The target is a HEAT repeat domain-containing protein from Streptomycetaceae.

Target sequence: MTHSHSHGSRSRSEQQHPCELPPCRTLLERTDWASLATACGTGESLPVALALLTSPDPLVRESALRDALEPVTHQNSIYEATVPVALYVSAVLGHPDITAGDFDGEPGAPANRPTLVRLLDWLGDTAYDADDACFALAEHPCGEGCRDDGCLDEDTEMRAFRDARPAFFSAVRPLLAHHVADVRHAALVAAVPLVEHPLLTPHQTDLAGHAGRLLATSTDRRHRDRALDALKAWGHDTSELEDASDIAARERYALLRAARASSEGDWAGGGYSADPPF

Starting minibinder sequence: MRFFFYIRMKVLMLAKHIRYYDRLDDQIEQAKYLLEQLRSSDEAGSPETQELIRLAEEILEILEEDAEEER

All structures are predictions, and every binding outcome is computed from their interfaces rather than measured.

The Lys16→Arg mutant is predicted to bind the target more avidly than the starting design. In binder helix 1, Lys16 forms a salt bridge with target Asp131 and rests against Ala133. Arginine keeps only the Ala133 contact and lies near the like-charged target Arg260, so its own contacts do not explain the gain. The benefit may be indirect, as binder His17 now hydrogen-bonds to target Asp131. Arg16 is carried forward.

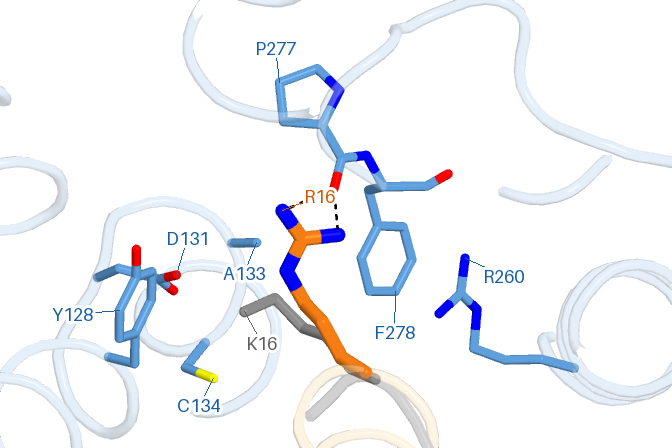
Lys16→Arg near target Asp131, Ala133 and Arg260, with the old side chain gray, the new one orange and target residues blue. Here and below, any dashes link polar atoms that lie close in one sampled model; the text goes by what most predictions agree on, which may be fewer bonds.

The Ile62→Leu variant keeps about the predicted affinity of the best design so far. In helix 3, either side chain lies against target Tyr253 and Leu256 while the backbone hydrogen-bonds to Arg252. Leucine adds packing against Arg252, but the two similarly sized hydrophobic residues appear interchangeable. Ile62 stays.

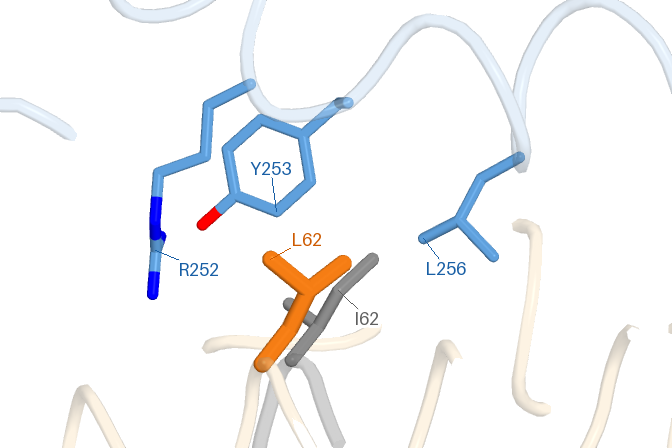
Ile62→Leu beside target Arg252, Tyr253 and Leu256.

Leu12→Met + Ile62→Leu is expected to leave affinity essentially intact. In helix 1, the longer methionine preserves the contact with target Leu137 and also reaches Arg260, Ser263 and Glu264, while binder Leu62 behaves as before. The wider contact brings no evident benefit, and neither substitution is kept.

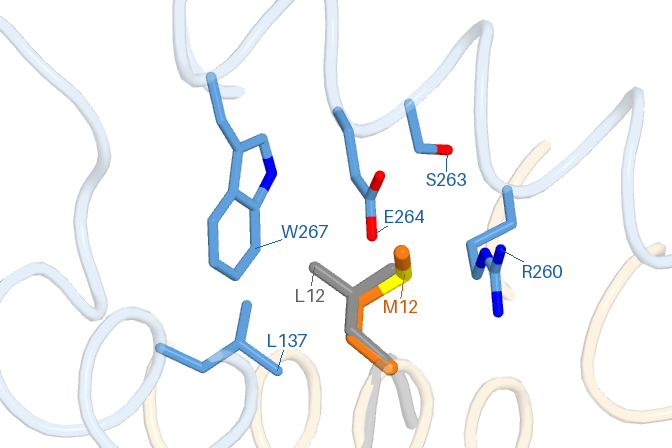
Leu12→Met among target Leu137, Arg260, Ser263 and Glu264.

The Arg16→Thr + Arg19→Gln variant is modelled to bind about as strongly as the best design so far. Thr16 gives up target Ala133 but replaces the like-charge approach to Arg260 with a hydrogen bond. Further along helix 1, Gln19 loses the salt bridge to target Asp225, yet still lies against Asp225 and Tyr253 and hydrogen-bonds to Asp229 and Arg257. Neutral polar contacts may thus compensate for charged ones. Both arginines stay.

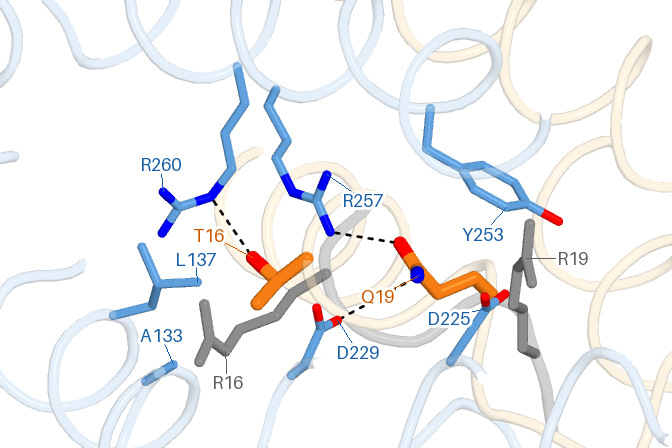
Arg16→Thr + Arg19→Gln with target Asp225, Asp229, Tyr253, Arg257 and Arg260.

With Phe5→Ala + Asp22→Leu, predicted affinity improves over the best design so far. In helix 1, Ala5 still touches target Cys142 but no longer reaches Cys146. In the loop after that helix, Asp22 had salt bridges to target Arg113 and Arg118; Leu22 instead nestles among Asp121, Arg222, His223 and Arg226, with a backbone hydrogen bond to Asp125. Leucine plausibly suits the nonpolar portions of these side chains, although neither substitution is tested alone. Both are carried forward with Arg16.

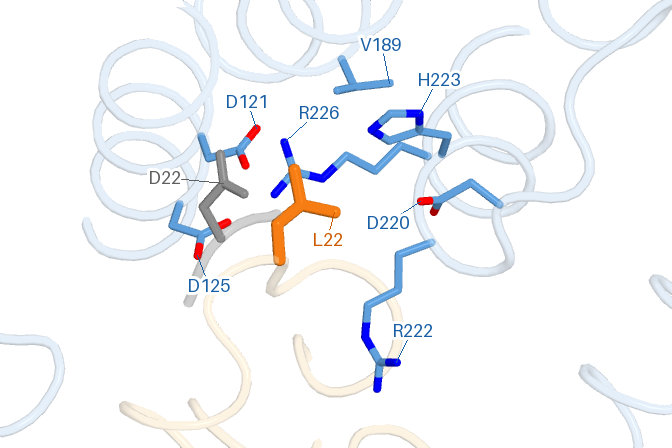
Asp22→Leu among target Asp121, Asp125, Arg222, His223 and Arg226, with the old binder laid onto the new pose.

According to the prediction, Tyr20→Thr makes the binder far worse at holding the target. At the end of helix 1, Tyr20 lies against target Tyr128, Arg226 and Asp229 and hydrogen-bonds to Asp229. Threonine makes hydrogen bonds with target Arg226 and, through its backbone, Arg222, but loses Tyr128 and Asp229. It probably lacks the length and ring surface to span this site. Tyr20 stays.

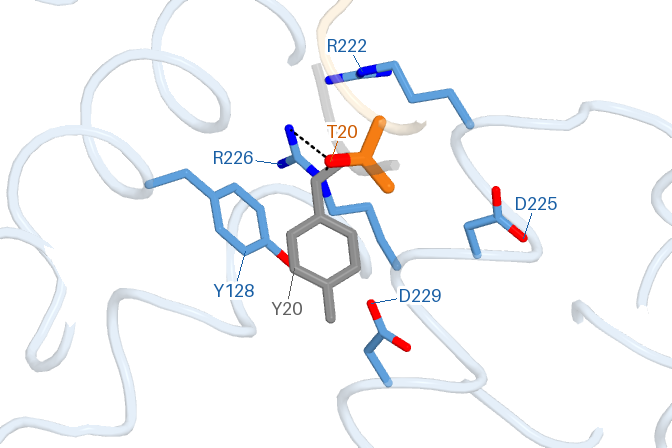
Tyr20→Thr with target Tyr128, Arg222, Arg226 and Asp229.

The Tyr6→Trp mutant is predicted to bind much as the best design so far does. In helix 1, Tyr6 hydrogen-bonds to target Gln75 and Ser77 and touches Leu152, whereas tryptophan simply leans on Gln75. The tyrosine's hydrogen bonds seem dispensable when another large aromatic takes its place. The substitution is not adopted.

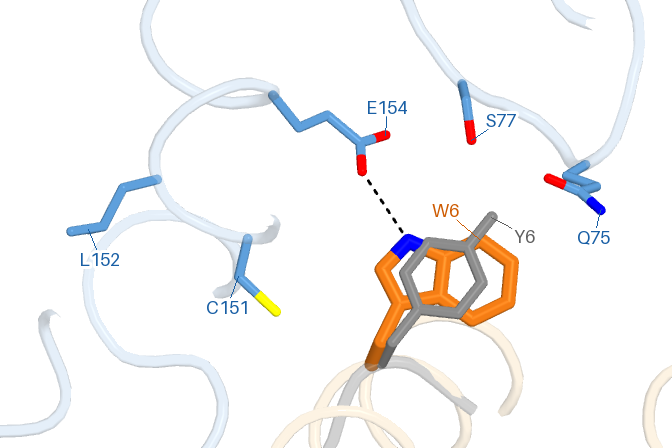
Tyr6→Trp near target Gln75, Ser77 and Leu152.

The Met9→Phe + Arg19→Pro variant loses much of its predicted affinity. Phe9, in helix 1, retains methionine's contacts with target Leu137 and Ala138 and adds Leu152. Pro19 touches only target Tyr253, forfeiting the salt bridges to Asp225 and Asp229, and the binder shifts on the target. Proline lacks a backbone amide hydrogen and may distort the helix, but this pair cannot apportion the loss. Both are discarded.

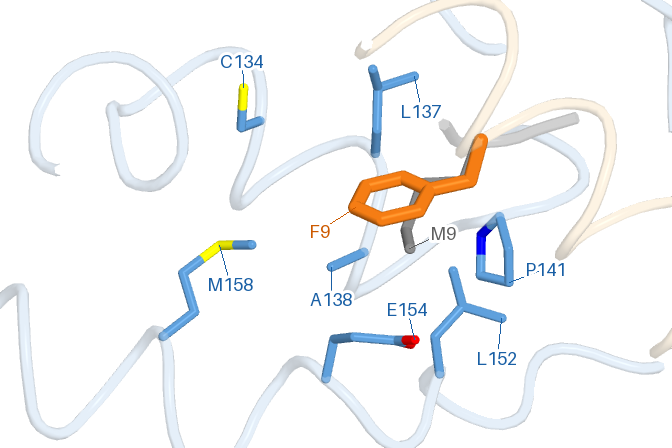
Met9→Phe beside target Leu137, Ala138 and Leu152.

Arg2→Gln + Tyr6→Trp is expected to leave affinity roughly unchanged. At the start of helix 1, Arg2 has no stable partner on the target, and glutamine only grazes target Cys151 and Leu152. Trp6 again trades the tyrosine's contacts for packing against target Gln75, this time with a hydrogen bond to Glu154. This end of the helix appears tolerant, and neither substitution is kept.

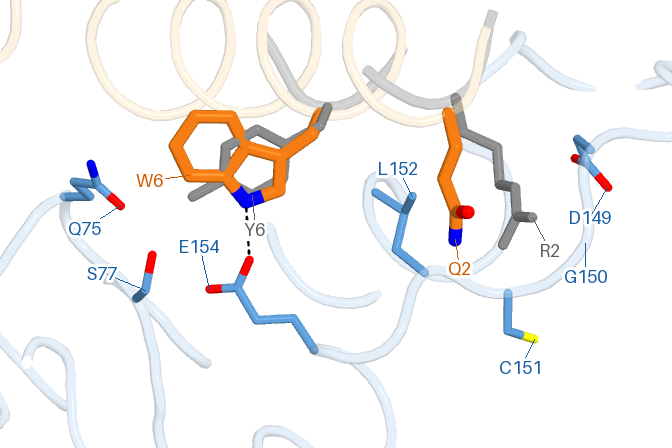
Arg2→Gln + Tyr6→Trp with target Gln75, Cys151, Leu152 and Glu154.

The Arg8→Lys + Asp66→Tyr variant is modelled to bind far less strongly than the best design so far. In helix 1, Arg8 hydrogen-bonds to the backbone of target Pro141 and Ser263 and touches Cys142; lysine turns instead to Asp266 and Trp267. In helix 3, Asp66 forms salt bridges with target Arg222 and Arg252 and a hydrogen bond with Tyr253, whereas tyrosine merely rests on Arg252. Removing an acid from this basic patch is a plausible cause, though not an isolated one. The pair is dropped.

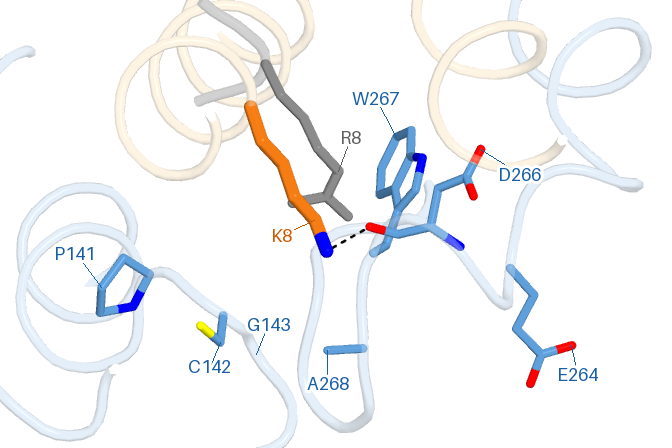
Arg8→Lys near target Pro141, Cys142, Asp266 and Trp267.

With Arg19→Pro alone, predicted affinity falls far below that of the best design so far. Proline again keeps target Tyr253 but loses the salt bridges to Asp225 and Asp229, so the earlier large loss does not require binder Phe9. Because glutamine is tolerated here alongside binder Thr16, lost polar reach or a distorted helix is a likelier explanation than lost charge alone. Arg19 stays.

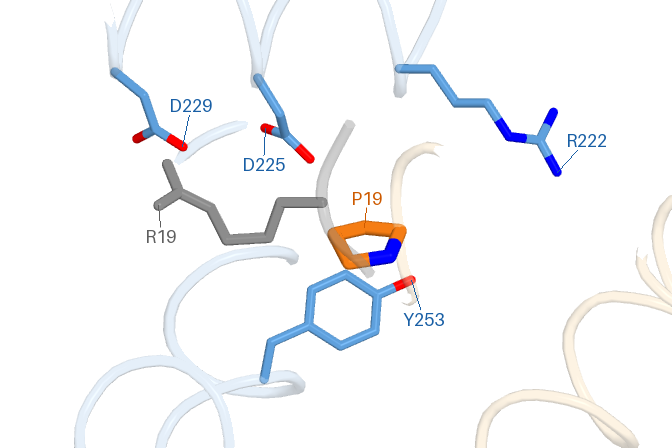
Arg19→Pro with target Asp225, Asp229 and Tyr253.

According to the prediction, Lys10→Glu + Arg16→Gln greatly weakens the binder's hold on the target. In helix 1, Lys10 hydrogen-bonds to target Ser77 and the backbone of Gln75 and Asn76, and forms a salt bridge with Glu154. Glutamate loses all of these and brings a like charge close to Glu154. Gln16 keeps target Ala133 but leaves Arg260. The charge reversal is the more likely culprit, although it is not tested separately. Neither substitution is retained.

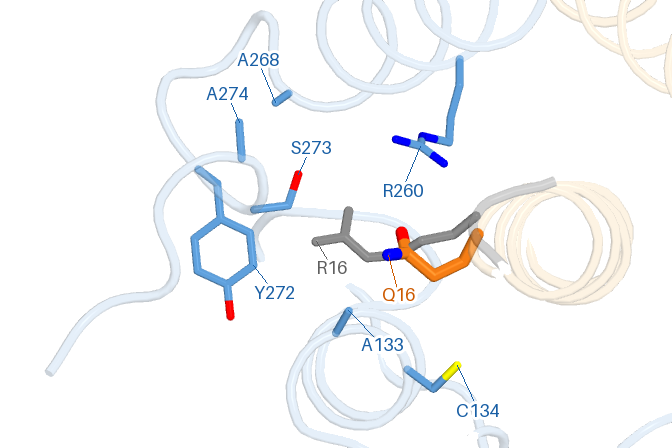
Arg16→Gln near target Ala133, Cys134 and Arg260.

The Leu12→Lys + Asp66→Ala mutant is predicted to bind far less avidly than the best design so far. Lys12 keeps target Leu137 but loses Glu264. Ala66 only brushes target Arg252, with none of the aspartate's salt bridges or hydrogen bonding, and the binder changes position. Another large loss on replacing binder Asp66 suggests that the acid matters, though a charge beside the hydrophobic target Leu137 could also contribute. Both substitutions are discarded.

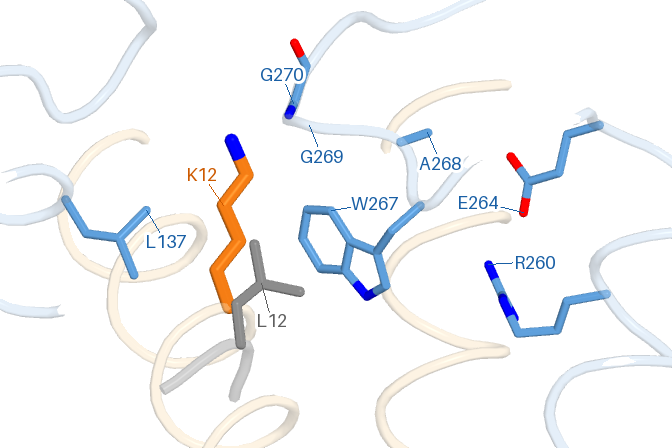
Leu12→Lys with target Leu137, Arg260 and Glu264.

The Tyr21→His + Glu65→Gln variant suffers a large loss of predicted affinity. In the loop, Tyr21 lies against target Asn76, Asp125 and Asp129, hydrogen-bonding to Asp129 and, through its backbone, to Arg222. Histidine exchanges this network for a hydrogen bond to target Tyr253. In helix 3, Gln65 reduces a salt bridge with target Arg252 to a hydrogen bond. Either change could contribute, and neither is kept.

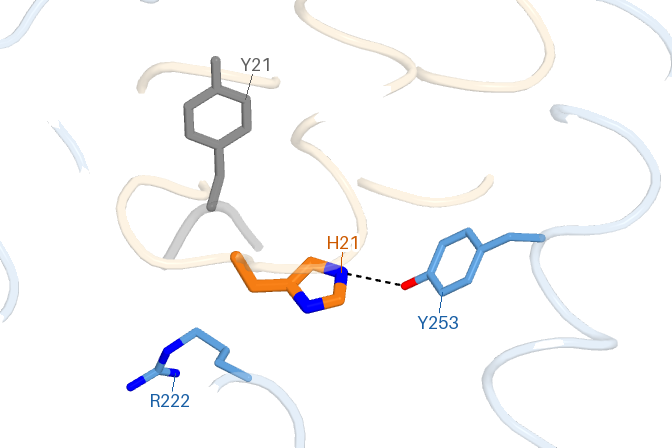
Tyr21→His with target Arg222 and Tyr253, the old binder being superimposed on the new pose.

Glu51→Lys in the binder is expected to leave affinity about the same. In helix 3, Glu51 only skims target Ser262 and Ser263, while lysine forms a salt bridge with Asp266. An ion pair at the rim of an interface may add little because water competes for both charges. Glu51 stays.

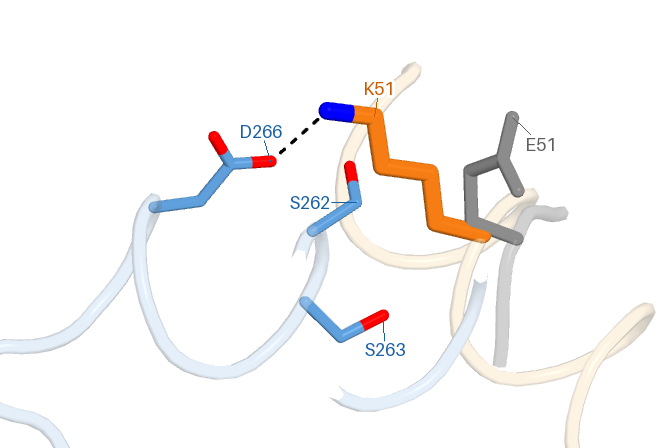
Glu51→Lys near target Ser262, Ser263 and Asp266.

The Arg8→Glu variant is modelled to bind about as strongly as the best design so far. Glutamate loses the contacts with target Pro141, Cys142 and Ser263 and makes only glancing contact with Arg260. Those arginine contacts therefore appear dispensable, which points to binder position 66 as the likelier source of the loss with Arg8→Lys + Asp66→Tyr. Arg8 stays.

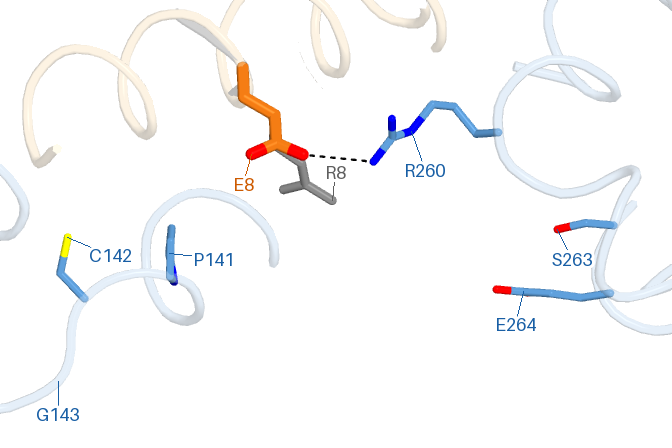
Arg8→Glu with target Pro141, Cys142, Arg260 and Ser263.

With Arg19→Ser + Ile62→Phe, predicted affinity is greatly diminished relative to the best design so far. Ser19 touches target Tyr253 but, like proline, no longer engages Asp225 or Asp229. Phe62 lies against target Arg252 and Leu256, losing Tyr253 and the backbone hydrogen bond to Arg252. Serine may be too short, phenylalanine too bulky, or both. Neither is adopted.

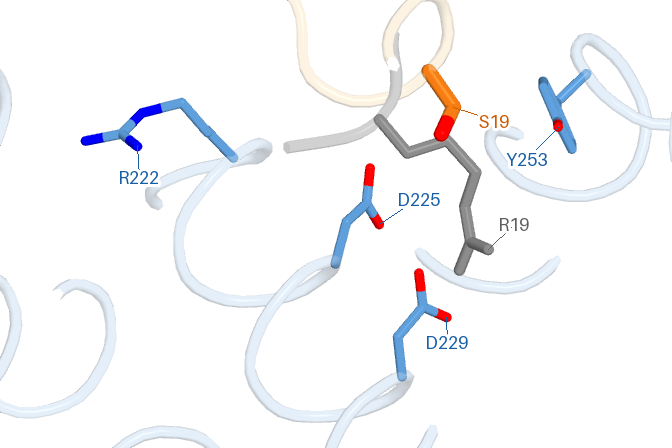
Arg19→Ser beside target Asp225, Asp229 and Tyr253.

The best design overall carries Phe5→Ala + Lys16→Arg + Asp22→Leu. It is predicted to bind far better than the starting design, and its interface is modelled with confidence.

Final sequence: MRFFAYIRMKVLMLARHIRYYLRLDDQIEQAKYLLEQLRSSDEAGSPETQELIRLAEEILEILEEDAEEER

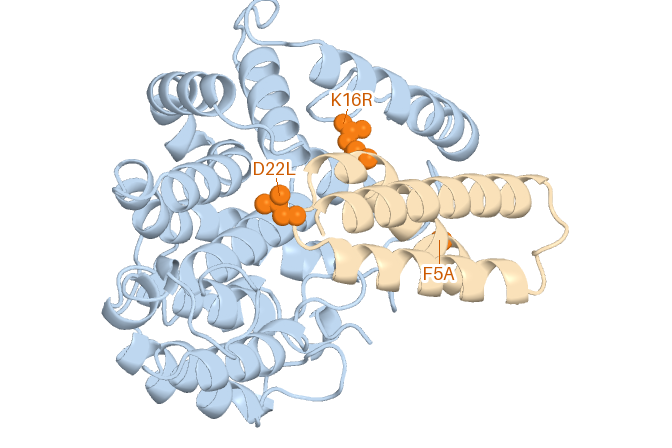
The whole final complex, with the target pale blue, the binder pale orange and the side chains that differ from the start as orange spheres.

The predictions favor a binder anchored by the end of helix 1 and the following loop. Binder position 19 appears to need a long polar side chain that reaches target Asp225 and Asp229, and position 20 favors a tyrosine spanning target Tyr128, Arg226 and Asp229. Arginine is preferred to lysine at binder position 16, perhaps indirectly. On the weaker evidence of paired substitutions, the predictions also favor binder Tyr21 against target Asp129, and binder Leu22 against target Arg222, His223 and Arg226, accompanied by binder Ala5.

Around this anchor they favor complementary charge, again judging from pairs: binder Lys10 facing target Glu154, and binder Glu65 and Asp66 facing target Arg252, with the aspartate also reaching Arg222. Isoleucine or leucine suits binder position 62, against target Tyr253 and Leu256. The substitutions at binder positions 2, 6 and 51, like glutamate at 8 and methionine at 12, make little predicted difference. The clearest choices to avoid are proline at 19 and threonine at 20; an acid at 10, serine at 19, histidine at 21, phenylalanine at 62 and loss of the acid at 66 are also suspect.